# Computed mutants of an antibody Fv against a DUF2795 domain

The target was a DUF2795 domain-containing protein from an Armatimonadota bacterium, possibly one domain of a longer chain. DUF marks a domain of unknown function.

Target sequence: MGGGFGAFLAHSNIVNFIKDVDFPCSKQDLINHAEDHNAPQKIIEALEKLPDKEYTSIADVTENMVKSKV

The binder was an antibody Fv, its heavy chain marked H: and its light chain L:. Residues are numbered sequentially along each chain, not by an antibody scheme.

Starting design: VH: EVQLVESGGGLVQPGGSLRLSCAASGFTISDYAIHWVRQAPGKGLEWVAYIITAADLIYYADSVKGRFTISADTSKNTAYLQMNSLRAEDTAVYYCARSSEESGPFALAYWGQGTLVTVSS VL: DIQMTQSPSSLSASVGDRVTITCRASQSINNLLAWYQQKPGKAPKLLIYSATSLQSGVPSRFSGSRSGTDFTLTISSLQPEDFATYYCQQILIYPYTFGQGTKVEIK

Predicted starting complex, target first:
């Protein structure tokens, strides 16, 4: 299994818990939304690794997960 | 050789139920995302649901959520789509499809030949 | 949900022509787009994943490109076996929506 598949799946699993968040938003907004949707602690821990910035879309979150090696 | 074979399609009245099977060979279904995609006669493709058994991940399109249940039996290497409360707009050829390691979990590299579900009085 | 708007709905072209089909996402999807070919009575066949990556076994005359939220499938020299309907699909987030399809007819 190539490294791209596993990371892609992990990132997809994370963003599914923030699918309906209102953008633009902060990292804490992403975390709060995921918690409200019963995200497992591993998902919350992954979101905590994201940079503190304004996020504009699911695509932006995904890109930042790649950069941050989440 | 990777193969997916759908079965269980047929004619059913509105409000009825039907269970589709997706028998997999040449790979272990728990290692990959298994998707259901449907195509109404003369229409385009519509994503329905996926399951990744190893990760306990299941998601549905809103049009079927609450009515359809995707599952897998790893001992039989088979995925299932239980369809309840069927409506005329559920009439379609139903494909099961698998991702690949090369293309990632959501681009669908392998497809079955499909099974027809007709919902009609 | 992310809407995928595909154009044209159909086209006719001659063997040897360069054919271009486009797909626009309603929001950013990065490069997370796949292209499929479907012939009548057959299951779809994956052509391109990640917007530009050619699936194994697909002829090199097929290529994909991206400009922002606009994605293009190009057939550099149309062959008789390329008569089919083509679909794009966004693969960023569920529901993994498809475009409406482009039917390519060969004159």
């Amino acid at each position: 299994m190539g490294g791209g598949f596993g990371a892609f799946l992990a990132h997809s699993n994370i963003v599914n818990f923030i699918k309906d968040v209102d953008f633009p938003c902060s990292k804490q907004d992403l975390i709060n939304h995921a918690e409200d949707h019963n995200a497992p602690q591993k998902i919350i821990e992954a979101l905590e690794k994201l940079p503190d910035k304004e996020y504009t879309s699911i695509a932006d979150v995904t890109e930042n997960m790649v950069k941050s090696k989440v | 050789e990777v193969q997916l074979v759908e079965s269980g399609g047929g004619l059913v009245q509105p409000g009825g139920s039907l269970r589709l099977s997706c028998a997999a060979s040449g790979f272990t279904i728990s290692d990959y995302a298994i998707h259901w995609v449907r195509q109404a006669p003369g229409k385009g493709l519509e994503w329905v649901a996926y399951i990744i058994t190893a990760a306990d991940l299941i998601y549905y399109a809103d049009s079927v959520k609450g009515r359809f249940t995707i599952s897998a039996d790893t001992s039989k290497n088979t995925a299932y789509l239980q369809m309840n409360s069927l409506r005329a707009e559920d009439t379609a050829v139903y494909y099961c499809a698998r991702s690949s390691e090369e293309s990632g979990p959501f681009a669908l590299a392998y497809w079955g030949q499909g099974t027809l579900v007709t919902v009609s009085s | 949900d992310i809407q995928m708007t595909q154009s044209p709905s159909s086209l006719s072209a001659s063997v040897g022509d360069r054919v271009t089909i486009t797909c626009r996402a309603s929001q950013s999807i990065n490069n997370l787009l796949a292209w499929y070919q479907q012939k009548p009575g057959k299951a779809p066949k994956l052509l391109i994943y990640s917007a530009t990556s050619l699936q194994s076994g697909v002829p090199s005359r097929f290529s994909g490109s991206r400009s922002g939220t606009d994605f293009t499938l190009t057939i550099s020299s149309l062959q008789p076996e390329d008569f089919a309907t083509y679909y794009c699909q966004q693969i960023l987030i569920y529901p993994y929506t498809f475009g409406q399809g482009t039917k390519v007819e060969i004159k």

The site combined the target's flexible N-terminal segment, the helix that carries S12, N13 and N16, the nearby loop residue K19, and a second helix presenting I58, A59 and T62. In the starting design, the heavy chain covered the N-terminal segment and the first helix: H:I52 and H:L57 met L9, H:P105 met F5, F8 and L9, and H:F106 met S12. The light chain covered the second helix through L:N30 and L:L92, and reached K19 through L:D1, L:I93 and L:Y94.

Structures and outcomes alike were computed, not measured, and real binding may differ. Each mutant was compared with the reference, the best design so far.

## 1. H:D31S, H:S100D, H:P105G

These swaps fell in CDR-H1 and CDR-H3. H:D31 had no steady target contact, H:S100 only grazed F5, and H:P105 lay against F5, F8 and L9.

The mutant was a better predicted binder than the starting design and became the reference. The pose shifted. H:S31 met G4, including a hydrogen bond between backbones, while H:D100 had no steady contact and H:G105 just reached S12. H:Y50 gained hydrogen bonds to N13 and N16, and H:I52 moved from L9 to A7. Removing the bulk of proline may have helped the loop resettle, but the three swaps were not separated.

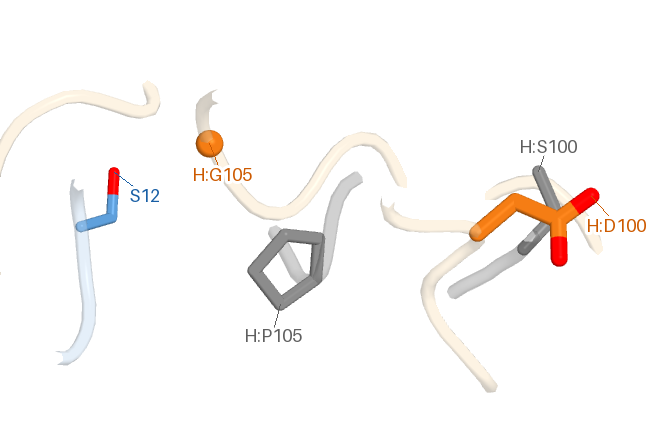
H:S100D and H:P105G near target S12, with the old binder laid onto the new pose; old side chains are gray, new ones orange and target residues blue. Only one of the repeated predictions is pictured each time, with dashes for its possible hydrogen bonds; the discussion ignores those that don't recur across predictions.

## 2. H:F106W, L:L92D, L:Y94D

H:F106 now lay against A7, A10, S12 and N13. L:L92 covered I58, A59 and T62, and its backbone hydrogen-bonded to S12. L:Y94 sat on N16 and K19, with a backbone hydrogen bond to K19.

The combination was predicted to be strongly damaging, and the reference stood. The model gave no reliable placement, so no new contacts could be read. A likely contributor was the charge that L:L92D put beside apolar I58 and A59.

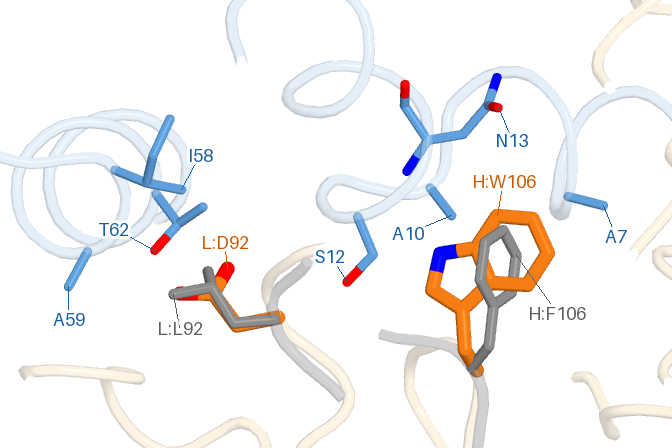
H:F106W and L:L92D, laid onto the earlier design's pose, with target residues including A7, S12, I58 and A59.

## 3. H:Y32N, H:I52K, L:I29V

H:Y32 lightly touched G3 and A7, H:I52 rested on A7 and N13, and L:I29 made slight contact with A59.

This was a much poorer predicted binder, so the reference was kept. H:K52 hydrogen-bonded to N13, but H:N32 and L:V29 held no steady contact. The pose moved, costing the H:Y50 bond to N16, the H:L57 contact with F8 and the L:I91 backbone bond to S12. Lysine's charge probably suited the surroundings of A7 less well than isoleucine did, though the other swaps may also have mattered.

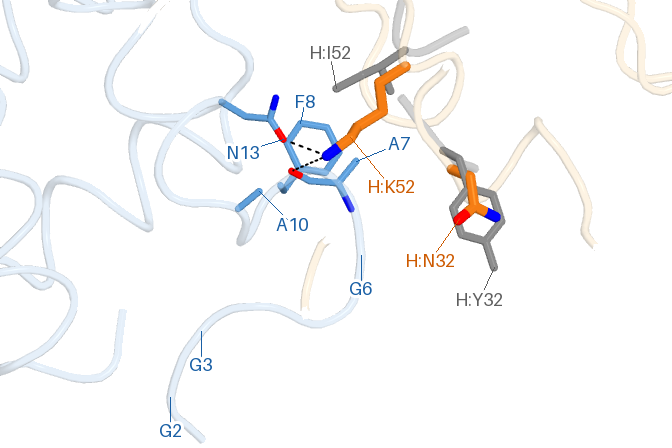
H:Y32N and H:I52K near target residues including G3, A7, F8 and N13.

## 4. H:L57F, L:I91S

H:L57, in CDR-H2, sat against F8 and F17. L:I91, in CDR-L3, offered a backbone hydrogen bond to S12.

Together the swaps were predicted to be severely damaging; the reference did not change. No trustworthy pose emerged. Phenylalanine may have been too large for the place leucine held, but L:I91S could equally be responsible.

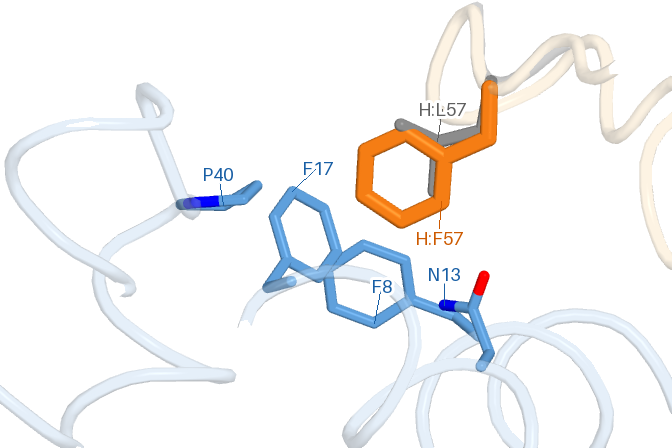
H:L57F, laid onto the earlier design's pose, with target F8, N13, F17 and P40.

## 5. H:E101L, L:L92N, L:Y94H

H:E101 lay along G6, A7 and A10. L:L92 again covered I58, A59 and T62 and bonded to S12 through its backbone, while L:Y94 held N16 and K19.

The mutant was a far poorer predicted binder, and the reference was retained. Its interface could not be placed with confidence. Asparagine is polar where leucine had met the apolar side chains of I58 and A59, a plausible part of the loss, but the three effects cannot be told apart.

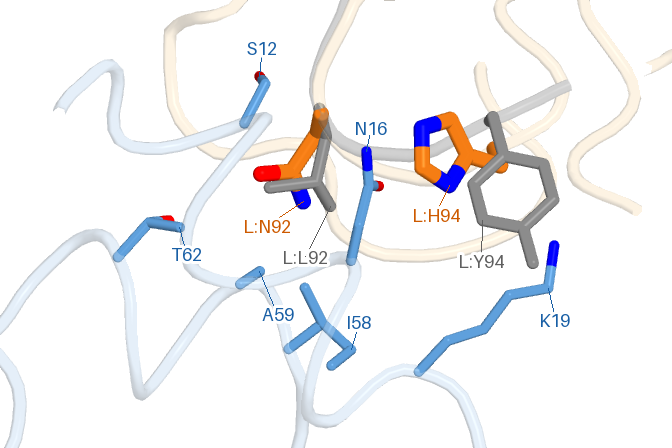
L:L92N and L:Y94H, laid onto the earlier design's pose, with target residues including S12, N16, K19 and I58.

## 6. H:Y50F, H:F106R

H:Y50 hydrogen-bonded to N13 and N16, and H:F106 lay against A7, A10, S12 and N13.

The pair was predicted to be highly damaging, leaving the reference in place. The new side chains had no dependable position. Phenylalanine lacks tyrosine's hydroxyl, so lost hydrogen bonding at H:50 may have contributed; the arginine swap is an equally open possibility.

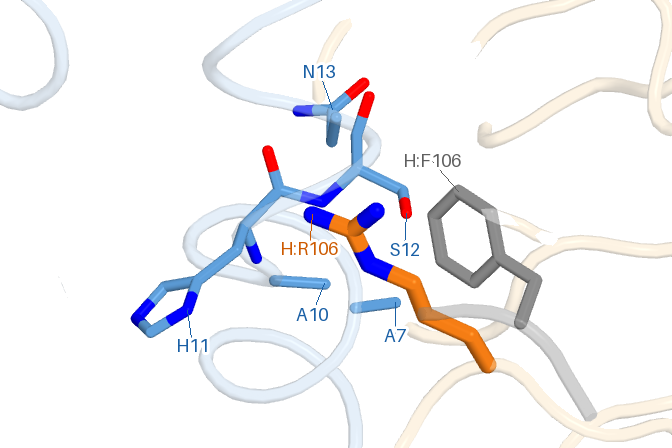
H:F106R, laid onto the earlier design's pose, with target A7, A10, H11, S12 and N13.

## 7. H:A33W, L:L92S

H:A33, in CDR-H1, made slight contact with A7. L:L92 kept its place over I58, A59 and T62, with its backbone bond to S12.

A much poorer predicted binder resulted, and the reference carried on unchanged. The interface was again too uncertain to read. Serine is smaller and more polar than leucine, so weaker apolar contact with the second helix is a reasonable inference, though tryptophan at H:33 was not tested alone.

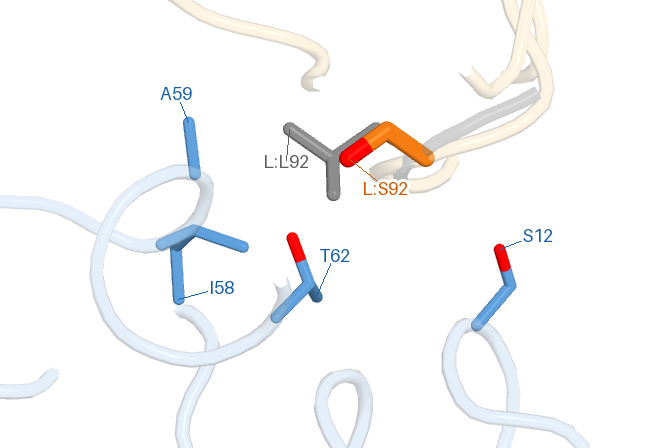
L:L92S, laid onto the earlier design's pose, with target S12, I58, A59 and T62.

## 8. H:I58T, H:G104N

H:I58 had no steady contact with the target. H:G104 formed backbone-to-backbone hydrogen bonds with H11 and S12.

The mutant was a better predicted binder and became the new reference. H:T58 still had no steady contact. H:N104 rested against H11 and made backbone hydrogen bonds to S12. Asparagine supplied a side chain where glycine had none, which may explain the gain, but any share due to H:I58T is unknown.

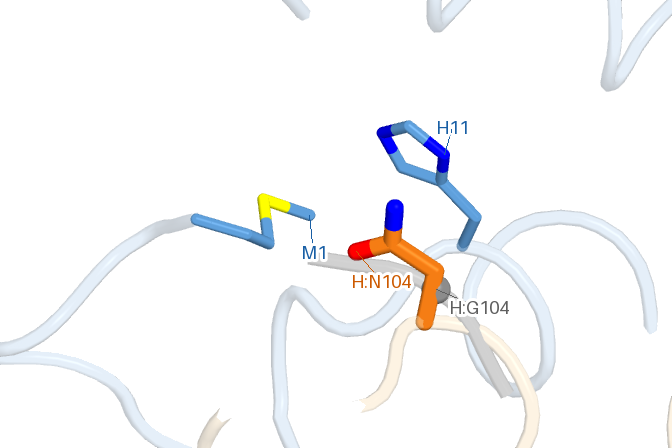
H:G104N near target M1 and H11.

## 9. H:Y32F, H:G105S

H:Y32 lightly touched A7, and H:G105 did the same with S12.

The result was a poorer predicted binder, so the reference held. H:F32 still grazed A7, while H:S105 grazed A10 and S12. H:E101 gained contact with G6, but the backbone hydrogen bonds from H:N104 and L:L92 to S12 disappeared. Those losses probably outweighed the gain; which swap caused them is unclear.

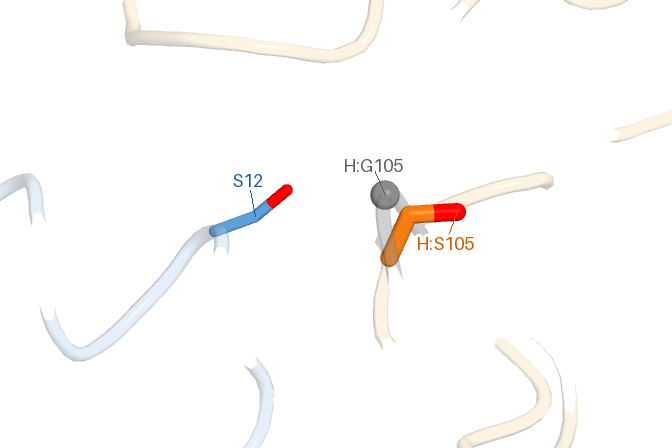
H:G105S near target S12.

## 10. H:N104G, H:G105S, L:Y94F

H:N104 lay on H11 and bonded to S12 through its backbone. H:G105 lightly touched S12, and L:Y94 sat on N16 and K19, with a backbone bond to K19.

The three swaps together were predicted to be very damaging, and the reference remained. L:F94 kept every listed contact of the tyrosine, and H:S105 still grazed S12. H:G104, however, had no steady contact, H:F106 left A7, and L:L92 lost its backbone bond to S12. Losing the asparagine side chain was a likely cause, but not an isolated one.

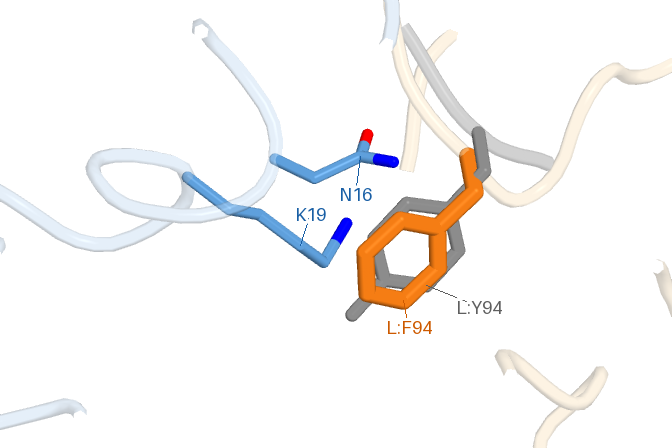
L:Y94F near target N16 and K19.

## 11. H:Y32R, H:F106L, L:P95L

H:Y32 lightly touched A7, H:F106 covered A7, A10, S12 and N13, and L:P95 made slight contact with K19.

This mutant was a far poorer predicted binder and did not displace the reference. With no reliable pose and three simultaneous swaps, the contacts did not explain the loss.

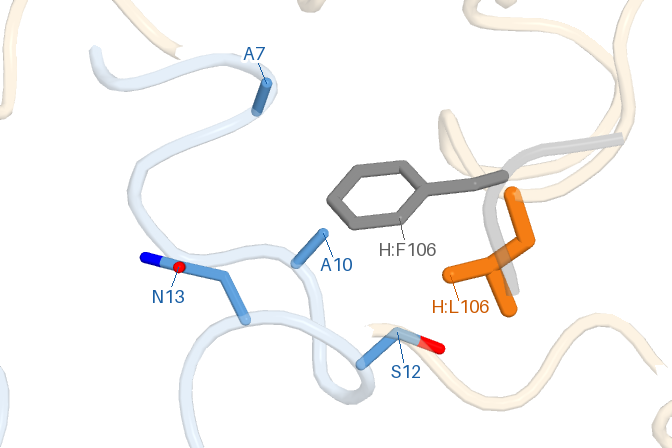
H:F106L, laid onto the earlier design's pose, with target A7, A10, S12 and N13.

## 12. H:I52L, H:N104G, L:I93K

H:I52 lay against A7, F8 and N13. H:N104 held H11 and S12, and L:I93 rested on V15 and K19.

Strong damage was predicted, and the reference was left as it was. The new arrangement could not be resolved. L:I93K placed a second positive charge near K19, where repulsion is likely, though the other two swaps may have contributed.

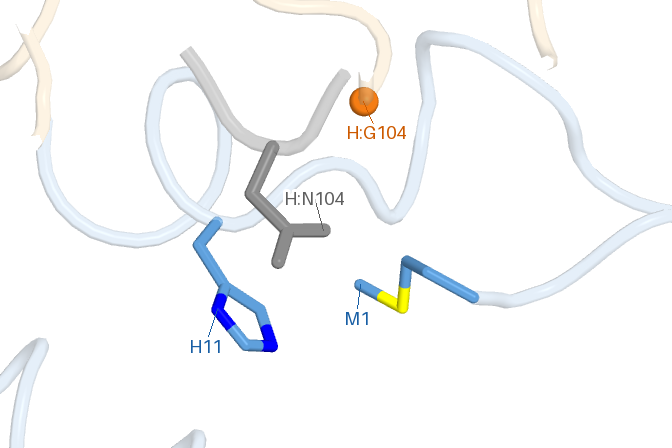
H:N104G, laid onto the earlier design's pose, with target M1 and H11.

## 13. H:A33F, H:F106Q

H:A33 lightly touched A7, while H:F106 spread over A7, A10, S12 and N13.

The pair was predicted to be advantageous and became the reference. H:F33 lay firmly against A7, and H:Q106 contacted and hydrogen-bonded to S12. H:N104 gained a hydrogen bond to H11 but lost its backbone-to-backbone bond with S12; H:Y50 lost its bond to N13, and H:L57 its contact with F8. The gain may reflect glutamine's ability to hydrogen-bond to S12, which phenylalanine's side chain lacks, but the swaps were not tested apart.

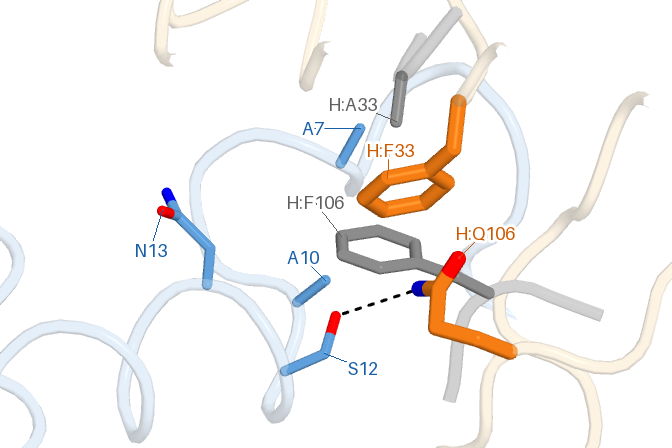
H:A33F and H:F106Q near target A7, A10, S12 and N13.

## 14. H:L57Q, L:L92F, L:Y96R

H:L57 sat against F17, L:L92 covered I58, A59 and T62, and L:Y96 grazed S12 and N16.

The mutant was a much poorer predicted binder, and the reference stayed. No contacts could be assigned with confidence. Polar glutamine was probably a weak match for F17, but either light-chain swap could also have done harm.

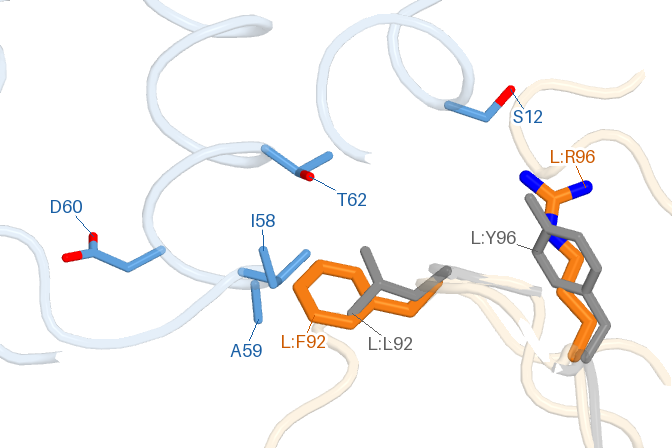
L:L92F and L:Y96R, laid onto the earlier design's pose, with target residues including S12, I58, A59 and T62.

## 15. H:I52N, H:L57P

H:I52 lay against N13, and H:L57 against F17.

The double swap was predicted to be profoundly damaging, so the reference was not replaced. H:N52 and H:P57 each only grazed N13. The pose shifted, and H:F33 lost A7, H:A55 lost F8 and H:Q106 lost S12. Loss of the apolar contact with F17 was a likely factor, though the two swaps were not separated.

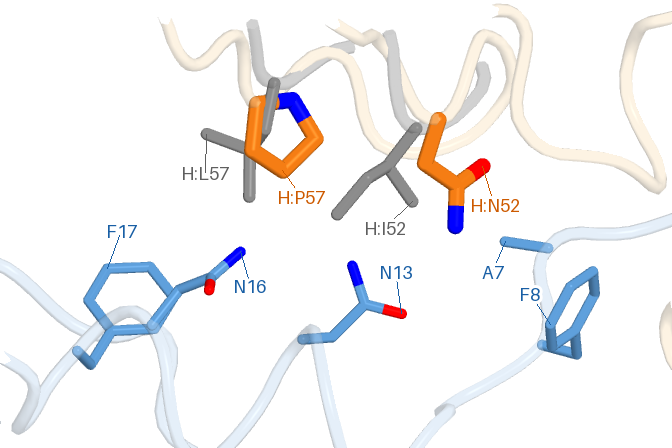
H:I52N and H:L57P near target residues including A7, F8, N13 and F17.

## Overall best design

The best design was the mutant carrying H:A33F and H:F106Q on top of H:D31S, H:S100D, H:P105G, H:I58T and H:G104N. It was a far better predicted binder than the starting design, and its interface was modelled with confidence.

Final design: VH: EVQLVESGGGLVQPGGSLRLSCAASGFTISSYFIHWVRQAPGKGLEWVAYIITAADLTYYADSVKGRFTISADTSKNTAYLQMNSLRAEDTAVYYCARSDEESNGQALAYWGQGTLVTVSS VL: DIQMTQSPSSLSASVGDRVTITCRASQSINNLLAWYQQKPGKAPKLLIYSATSLQSGVPSRFSGSRSGTDFTLTISSLQPEDFATYYCQQILIYPYTFGQGTKVEIK

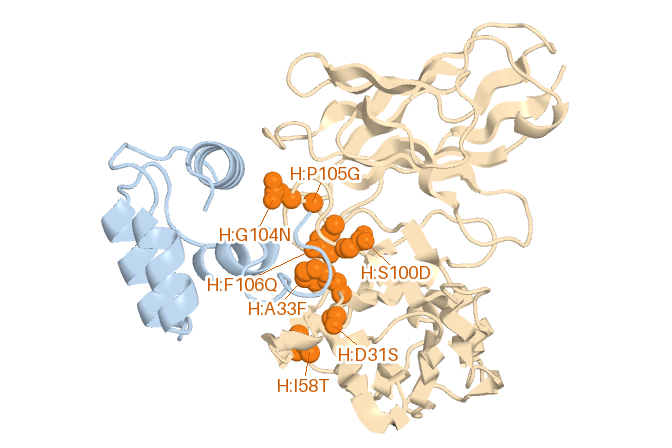
The whole final complex, with the target pale blue, the binder pale orange and the side chains that differ from the start shown as orange spheres.

## What this target wants from a binder

The predictions favor an apolar light-chain patch over the second helix. L:L92 met I58, A59 and T62, and mutants with aspartate, asparagine, serine or phenylalanine there all did far worse, always alongside other swaps. Leucine is the safest choice. L:I93 should probably stay apolar too, and a positive charge near K19 is best avoided. L:D1 formed a salt bridge with K19, and L:N30 hydrogen-bonded to the backbone of A59; neither was varied.

On the heavy chain, the predictions favor keeping H:I52 and H:L57. Lysine, leucine and asparagine at H:52, and phenylalanine, glutamine and proline at H:57, all appeared in much poorer mutants, though never alone. H:Y50 is also worth keeping for its hydrogen bond to N16.

Around H11 and S12, polar side chains look useful. Asparagine at H:104 came with a gain, and both mutants that returned it to glycine fell far behind. At H:106, glutamine was favored in combination with H:A33F, whereas mutants with tryptophan, arginine or leucine did badly. Phenylalanine at H:33 offered good contact with A7; tryptophan there remains unresolved, because it was paired with L:L92S. Glycine at H:105 is the cautious choice, since both mutants with serine there lost ground.